A glycine flanked by two histidines sits on a strand of 6-carboxy-5,6,7,8-tetrahydropterin synthase from Candidatus Cloacimonadota. That strand and its neighbouring strand and loops form the site for our binder, an antibody Fv. Every structure and binding effect here is computed, not measured.

Target sequence: MYYLSVSDTFSAAHRLCGYEGACSNLHGHNWKVRVGLKTDTLDGIGMAMDFGIIKTILKGILDKFDHAYLNEVACLNGMNPTSENLAKFIYELMDKELVNQPAQIFEVEICESDRSSVVYRHA

Starting binder: VH: QVQLQQWGAGLLKPSETLSLTCAVYGGSLSFDLWSWIRQPPGKGLEWIGEIDQSGYANYNPSLKSRVTMSVDTSKNQFSLKVSSVTAADTAVYFCARLSVKRAAIDVWGKGTTVTVSS VL: QSVLTQPPSASGTPGQRVSISCSGSSSNFGSSIVWWYQQLPGTAPKLLIFFNKKRPSGVPDRFSGSKSGTSASLAISGLRSEDEADYYCAALDDDDGLVVFGTGTKVTVL

A model of the two together, with the target as the first chain:
Amino acid sequence: MYYLSVSDTFSAAHRLCGYEGACSNLHGHNWKVRVGLKTDTLDGIGMAMDFGIIKTILKGILDKFDHAYLNEVACLNGMNPTSENLAKFIYELMDKELVNQPAQIFEVEICESDRSSVVYRHA
Amino acid sequence: QVQLQQWGAGLLKPSETLSLTCAVYGGSLSFDLWSWIRQPPGKGLEWIGEIDQSGYANYNPSLKSRVTMSVDTSKNQFSLKVSSVTAADTAVYFCARLSVKRAAIDVWGKGTTVTVSS
Amino acid sequence: QSVLTQPPSASGTPGQRVSISCSGSSSNFGSSIVWWYQQLPGTAPKLLIFFNKKRPSGVPDRFSGSKSGTSASLAISGLRSEDEADYYCAALDDDDGLVVFGTGTKVTVL
Repeated sequence: MYYLSVSDTFSAAHRLCGYEGACSNLHGHNWKVRVGLKTDTLDGIGMAMDFGIIKTILKGILDKFDHAYLNEVACLNGMNPTSENLAKFIYELMDKELVNQPAQIFEVEICESDRSSVVYRHA
Repeated sequence: QVQLQQWGAGLLKPSETLSLTCAVYGGSLSFDLWSWIRQPPGKGLEWIGEIDQSGYANYNPSLKSRVTMSVDTSKNQFSLKVSSVTAADTAVYFCARLSVKRAAIDVWGKGTTVTVSS
Repeated sequence: QSVLTQPPSASGTPGQRVSISCSGSSSNFGSSIVWWYQQLPGTAPKLLIFFNKKRPSGVPDRFSGSKSGTSASLAISGLRSEDEADYYCAALDDDDGLVVFGTGTKVTVL
């Protein structure tokens, strides 16, 4: 089994809204995102998958969030923009974009700060 | 495009209550946070607090015991009161908008000079 | 209350590059975005930079910003006499989301 990893960043603002509609104070973070792919196959030149393809897909996804207020980003459709929800959402978008690629997404890590991260893996 | 106009009494005696009002033109109070900032003569900027359209407010912890903000959505206005003023409250007071989309205070009123006599 | 520390002054001659630092702790500034103000004498502050490096419409590209960890920087290239002003960084505190201003830097054009 071969494991591939690509990272990128985005900067955005968000608020987290509770059950009674009360929202947290506004925060602006510089997020770091790492995607992990896996495959047990190599192509004719011994490559699992071109990193340029992975980088392009990830950048295209993160550009939707960059320099934005996440609570009003259309593709999130009113989702509470927690690190957990963002990690799962990015995972699902990567999975969709990789449908015709030899490697499959197996995890997304999102770091809100240097000291804390969330990893989403599909069970 | 959003513009802020502010007014209030500029000369106070010690122990009085400072009262300032800010009107919002070219936009509504919706979605953004509405702030007061002050600047003592020759000194830096001090954030006082912010309020949303529902009346939920956050205050600078050092001022919280003397500060109250309010919002009047029917007039598209928000207000600041600072109780028990002293000479240390002498400053230019600005109203401003914290834009949630920019994650920054991006529109400022012209300022109101407030002097607390000795 | 958190504080963002800036040098009290900076200077340059016309055409030079001046940089202004802004620093905080890992607990209040480690992951937050930064924005910057120019304040001309007797006026309200004007937003110069937001999202670390993005310029509002009408701000010339000789103003640039960056942030790395707990440190941010504003650079003024091609310094002009009209750039003589006070400059402030600001952020939302990483912990409580409250607004924090830098201590301010007076830029003098020699």

Binder residues carry H: or L: for the heavy or light chain, each numbered sequentially rather than by an antibody scheme. Target residues, such as that glycine, G28, have no prefix. Each variant is built on and compared with the reference, the best design so far.

## Variant 1

L:F51 in CDR-L2 rests against S11, A12 and H67, while L:S26 in CDR-L1 grazes R115. Is L:S26G with L:F51L a gain or a loss for binding?

Result: A large predicted loss. The model cannot place the binder reliably. Leucine may cover this patch less well than a flat ring, but either change could be responsible.

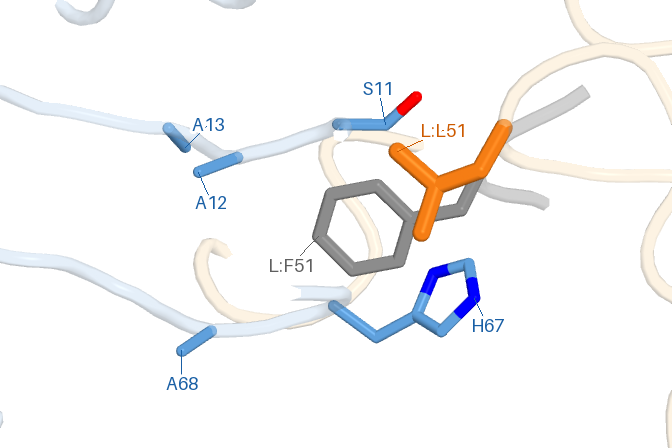
L:F51L beside S11, A12 and H67, with the old side chain gray, the new one orange and target residues blue. These views use one predicted model apiece and draw its polar contacts as dashes; the text follows the consensus of the predictions, so the two can differ.

## Variant 2

L:I33 in CDR-L1 lies against G28 and H29, its backbone hydrogen-bonded to that of G28. H:F31 in CDR-H1 skims R15 and E72. What is the likely effect of H:F31Y with L:I33Y?

Result: A steep fall in predicted binding. Again no dependable pose emerges. Where two backbones approach so closely, tyrosine at L:33 may not fit.

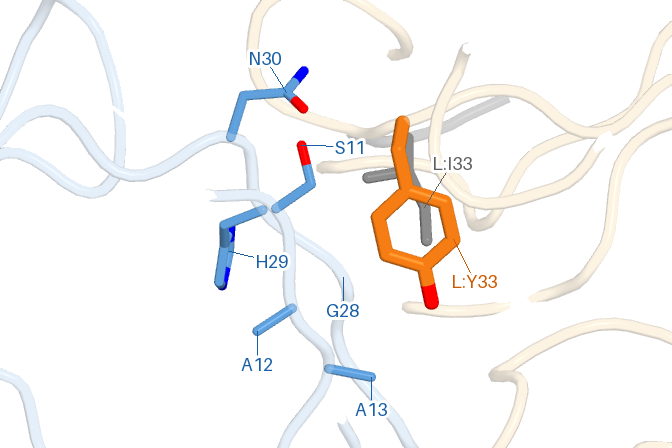
L:I33Y beside target G28, H29 and N30.

## Variant 3

Next to L:I33 and its hold on G28, L:S32 makes a backbone hydrogen bond to N30. If you introduce L:S32H and L:I33H, does binding go down?

Result: Yes, it is predicted to drop sharply. The binder's placement is uncertain, perhaps because two adjacent rings disrupt the pairing of CDR-L1 with the strand.

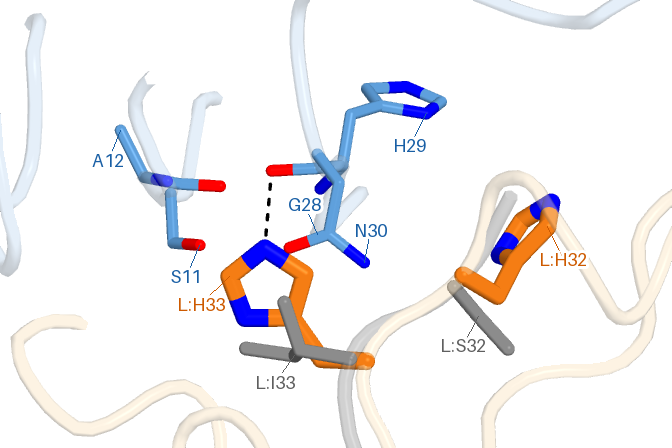
L:S32H and L:I33H near target G28, H29 and N30.

## Variant 4

H:Y56 in CDR-H2 brushes N25, and L:F51 covers S11, A12 and H67. What happens to binding with H:Y56Q and L:F51M?

Result: It goes down in the model. H:Q56 just reaches C23, and L:M51 keeps the ring's partners. The contacts give no clear explanation, though flexible methionine may pack less snugly than phenylalanine.

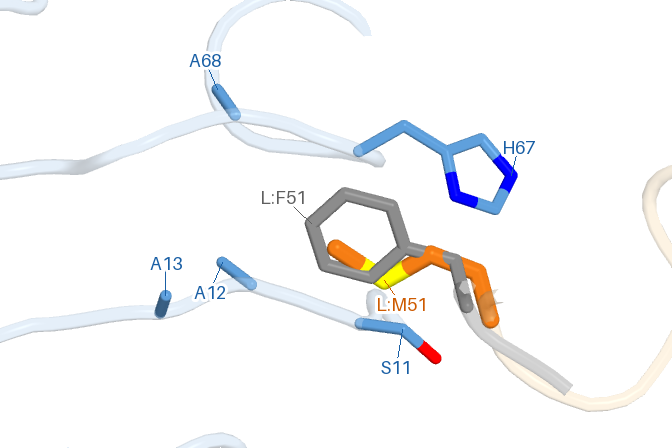
L:F51M with target S11, A12 and H67.

## Variant 5

H:N58 in CDR-H2 hydrogen-bonds to N25, and L:I33 pairs with G28. With H:N58Q and L:I33L, would the binder hold on more firmly?

Result: No, less firmly, by prediction. H:Q58 touches N25 and L:L33 touches S11, G28 and H29, but both hydrogen bonds disappear. Their loss may outweigh a new salt bridge between H:D52 and R15.

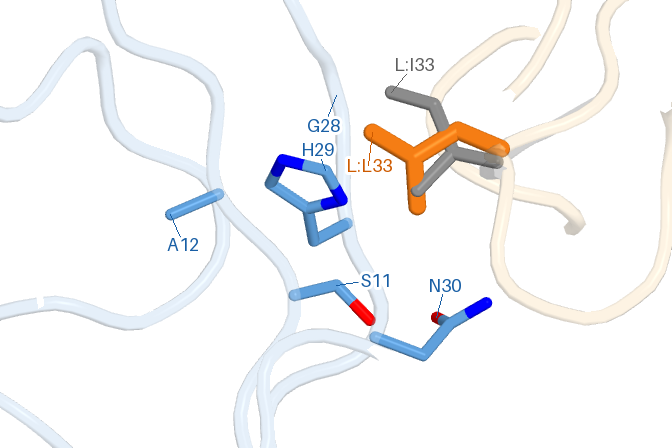
L:I33L with target S11, G28 and H29.

## Variant 6

H:V100 in CDR-H3 sits against L26 and Y69, while L:D94 in CDR-L3 hardly reaches H27. How do H:V100P and L:D94E alter the interaction?

Result: The predicted interaction is enhanced, and this variant becomes the reference. H:P100 keeps the same hydrophobic partners, and L:E94 hydrogen-bonds to H29. Proline may stiffen the loop, or glutamate's extra reach may help; their contributions cannot be separated.

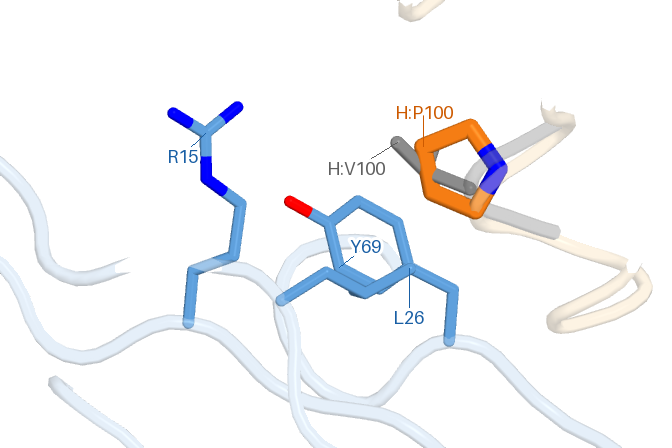
H:V100P near target L26 and Y69.

## Variant 7

In this reference, L:I33 contacts S11, G28 and H29 but lacks its backbone bond to G28. H:N58 still bonds to N25. In your view, is H:N58K with L:I33V a gain or a loss?

Result: Seemingly neither; the prediction is a wash, and the reference stays. H:K58 bonds to N25, L:V33 restores the G28 bond, and H:L98 meets L26. However, L:F51 leaves A68, and L:D95 loses its backbone bond to H27, so gains and losses may cancel.

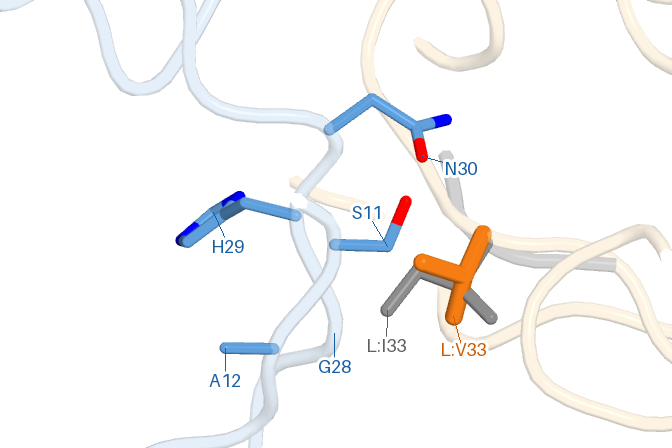
L:I33V beside target S11, G28 and H29.

## Variant 8

L:I33 therefore still lies against S11, G28 and H29. What is the likely effect of L:I33V alone?

Result: A predicted gain, and the change is carried forward. The backbone bond to G28 returns, although L:F51 again leaves A68. Valine keeps isoleucine's branching with one carbon fewer, which plausibly lets the backbones close up. The comparison also suggests that H:N58K offsets this benefit in variant 7.

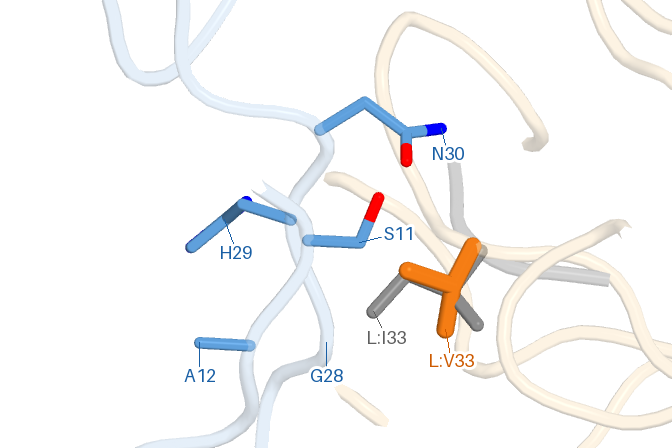
L:I33V with target G28, H29 and N30.

## Variant 9

L:E94 now only skirts H27, H29, E112 and S113, while L:D95 makes a backbone bond to H27. If you introduce L:E94F and L:D95S, does binding go down?

Result: Yes, computed binding drops. Both new residues make backbone bonds to H27, and L:F94 leans on H29 and S113. Other contacts form too, but L:S31 loses hydrogen bonds to N30 and D114. The ring may win its place at the expense of CDR-L1.

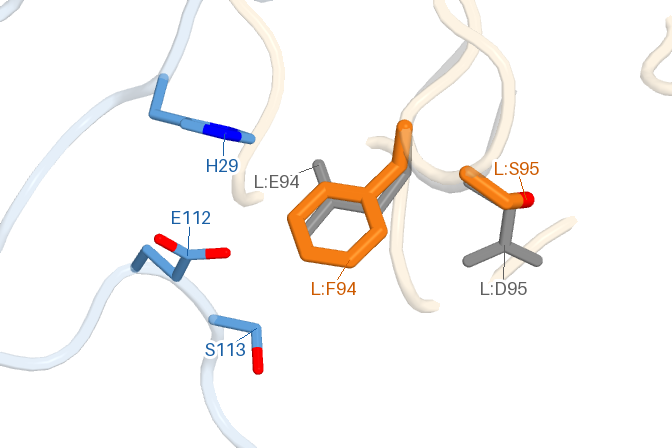
L:E94F and L:D95S near target H29, E112 and S113.

## Variant 10

H:K101 in CDR-H3 forms a salt bridge with E72, and L:S26 lightly touches R115. What happens to binding with H:K101N and L:S26D?

Result: It is expected to fall a long way. H:N101 merely brushes H67 and Y69, L:D26 finds no stable partner, and L:D95 loses its bond to H27. Removing the charge opposite E72 is a plausible cause, despite a new bridge from H:D52 to R15, but L:S26D may contribute.

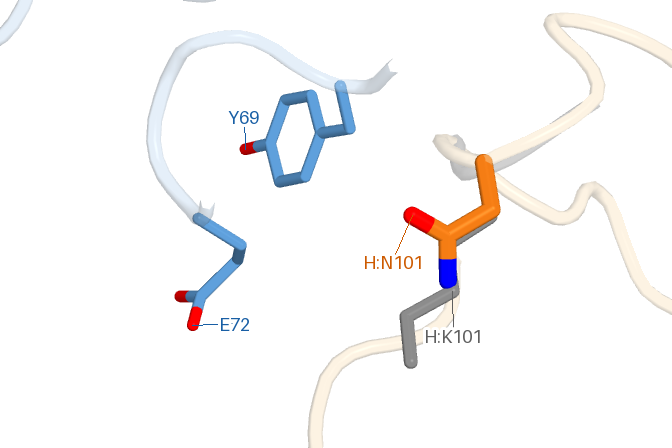
H:K101N beside target Y69 and E72.

## Variant 11

L:S31 in CDR-L1 hydrogen-bonds with N30 and D114, and H:P100 rests on L26 and Y69. Would H:P100V with L:S31P give a firmer hold?

Result: No, the modelled hold is far weaker. H:V100 keeps the same partners. L:P31 retains the backbone pairing with N30 and meets S113, but serine's other bonds vanish, as does the bond from L:D95 to H27. L:E94 engages H29 but approaches the like-charged E112. Proline lacks both a hydroxyl and a backbone NH, which probably matters, though the H:100 reversal may also cost something.

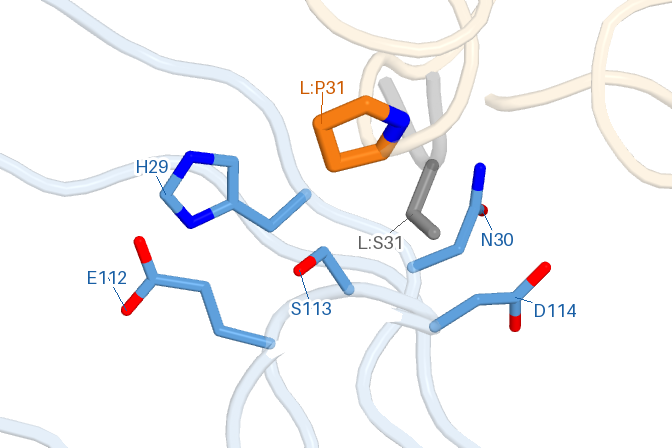
L:S31P near target N30, S113 and D114.

## Variant 12

H:F31 now has no lasting contact with the target, and H:Y56 only grazes N25. How do H:F31G and H:Y56N alter the interaction?

Result: The computed interaction is enhanced, and both changes join the reference. H:G31 just reaches R15, and H:N56 has no steady partner, so contacts do not explain the gain. Shedding little-used rings might let the loops settle differently.

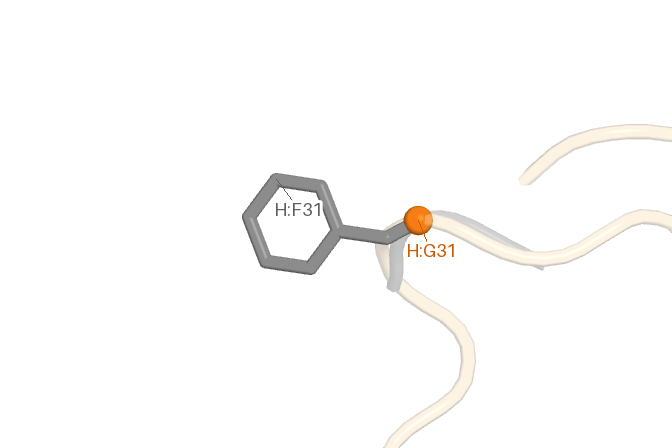
H:F31G, with no target residue near enough to be drawn.

## Variant 13

H:A103 in CDR-H3 makes glancing contact with A13. Would you call H:A103Y a gain or a loss?

Result: A large predicted loss. Tyrosine presses against A13, L26, H27 and G28 and bonds to the G28 backbone. Meanwhile L:V33 loses its own bond to G28, and L:L92 lifts off L26 and H27. The ring seems to displace light-chain contacts worth more than its own.

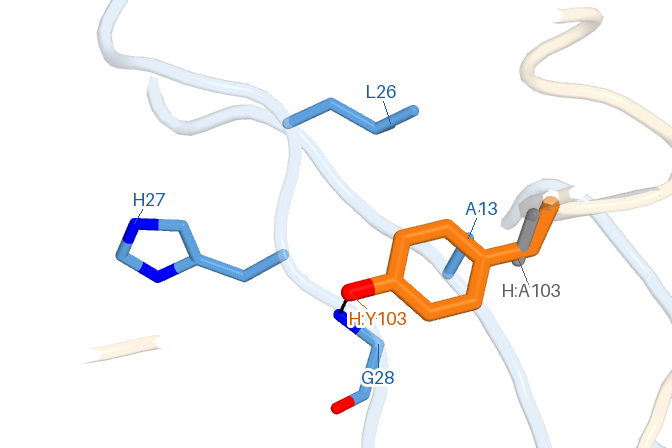
H:A103Y among target A13, L26, H27 and G28.

## Variant 14

L:V33 pairs with G28 and contacts H29, while L:E94 sits loosely by H27, H29, E112 and S113. What is the likely effect of L:V33I with L:E94D?

Result: A loss in predicted binding. L:I33 spreads onto S11 and A12 but gives up the G28 bond. L:D94 only brushes H27, and L:G97 loses its backbone bond there, although L:S31 and L:F51 add contacts. As in variant 8, backbone pairing appears to count for more than extra packing.

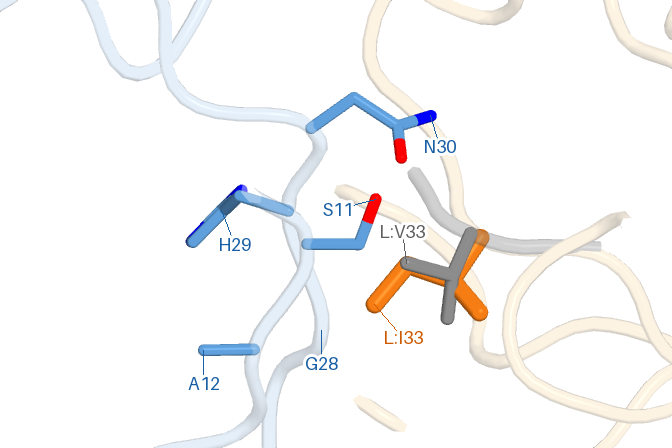
L:V33I beside target S11, A12, G28 and H29.

## What the target favors

The best design is variant 12, which carries H:F31G, H:Y56N, H:V100P, L:I33V and L:D94E. It is predicted to bind far better than the start, with a confidently modelled interface.

Final binder: VH: QVQLQQWGAGLLKPSETLSLTCAVYGGSLSGDLWSWIRQPPGKGLEWIGEIDQSGNANYNPSLKSRVTMSVDTSKNQFSLKVSSVTAADTAVYFCARLSPKRAAIDVWGKGTTVTVSS VL: QSVLTQPPSASGTPGQRVSISCSGSSSNFGSSVVWWYQQLPGTAPKLLIFFNKKRPSGVPDRFSGSKSGTSASLAISGLRSEDEADYYCAALDEDDGLVVFGTGTKVTVL

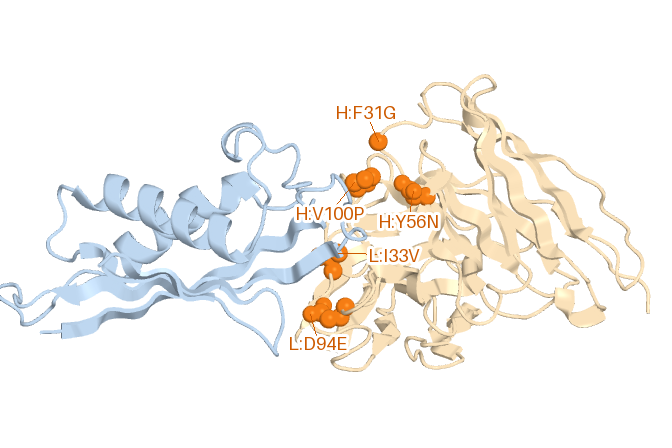
The final complex, with the target pale blue, the binder pale orange and side chains that differ from the start as orange spheres.

The predictions favor a binder whose backbone closely follows the target from N25 to N30. L:S31, L:S32 and L:V33 bond to N30 and G28, supported by L:N52, while L:D95, L:D96 and L:G97 bond to H27 and N25. The clearest side-chain preferences, each tested alone, are compact valine over isoleucine at L:33 and alanine over tyrosine at H:103.

Around this core, the favored design sets aromatic L:F51 on S11, A12 and H67, with L:K54 also against H67, and nonpolar L:L92 and H:P100 around L26. Positive H:K101 faces E72, and the short amide of H:N58 meets N25. These choices are less certain, since they rest on paired changes or on contacts alone.

The predictions argue against bulk near G28, proline at L:31 and removal of the charge facing E72. Added contacts tend to be a poor trade when they cost the backbone hydrogen bonds along the strand.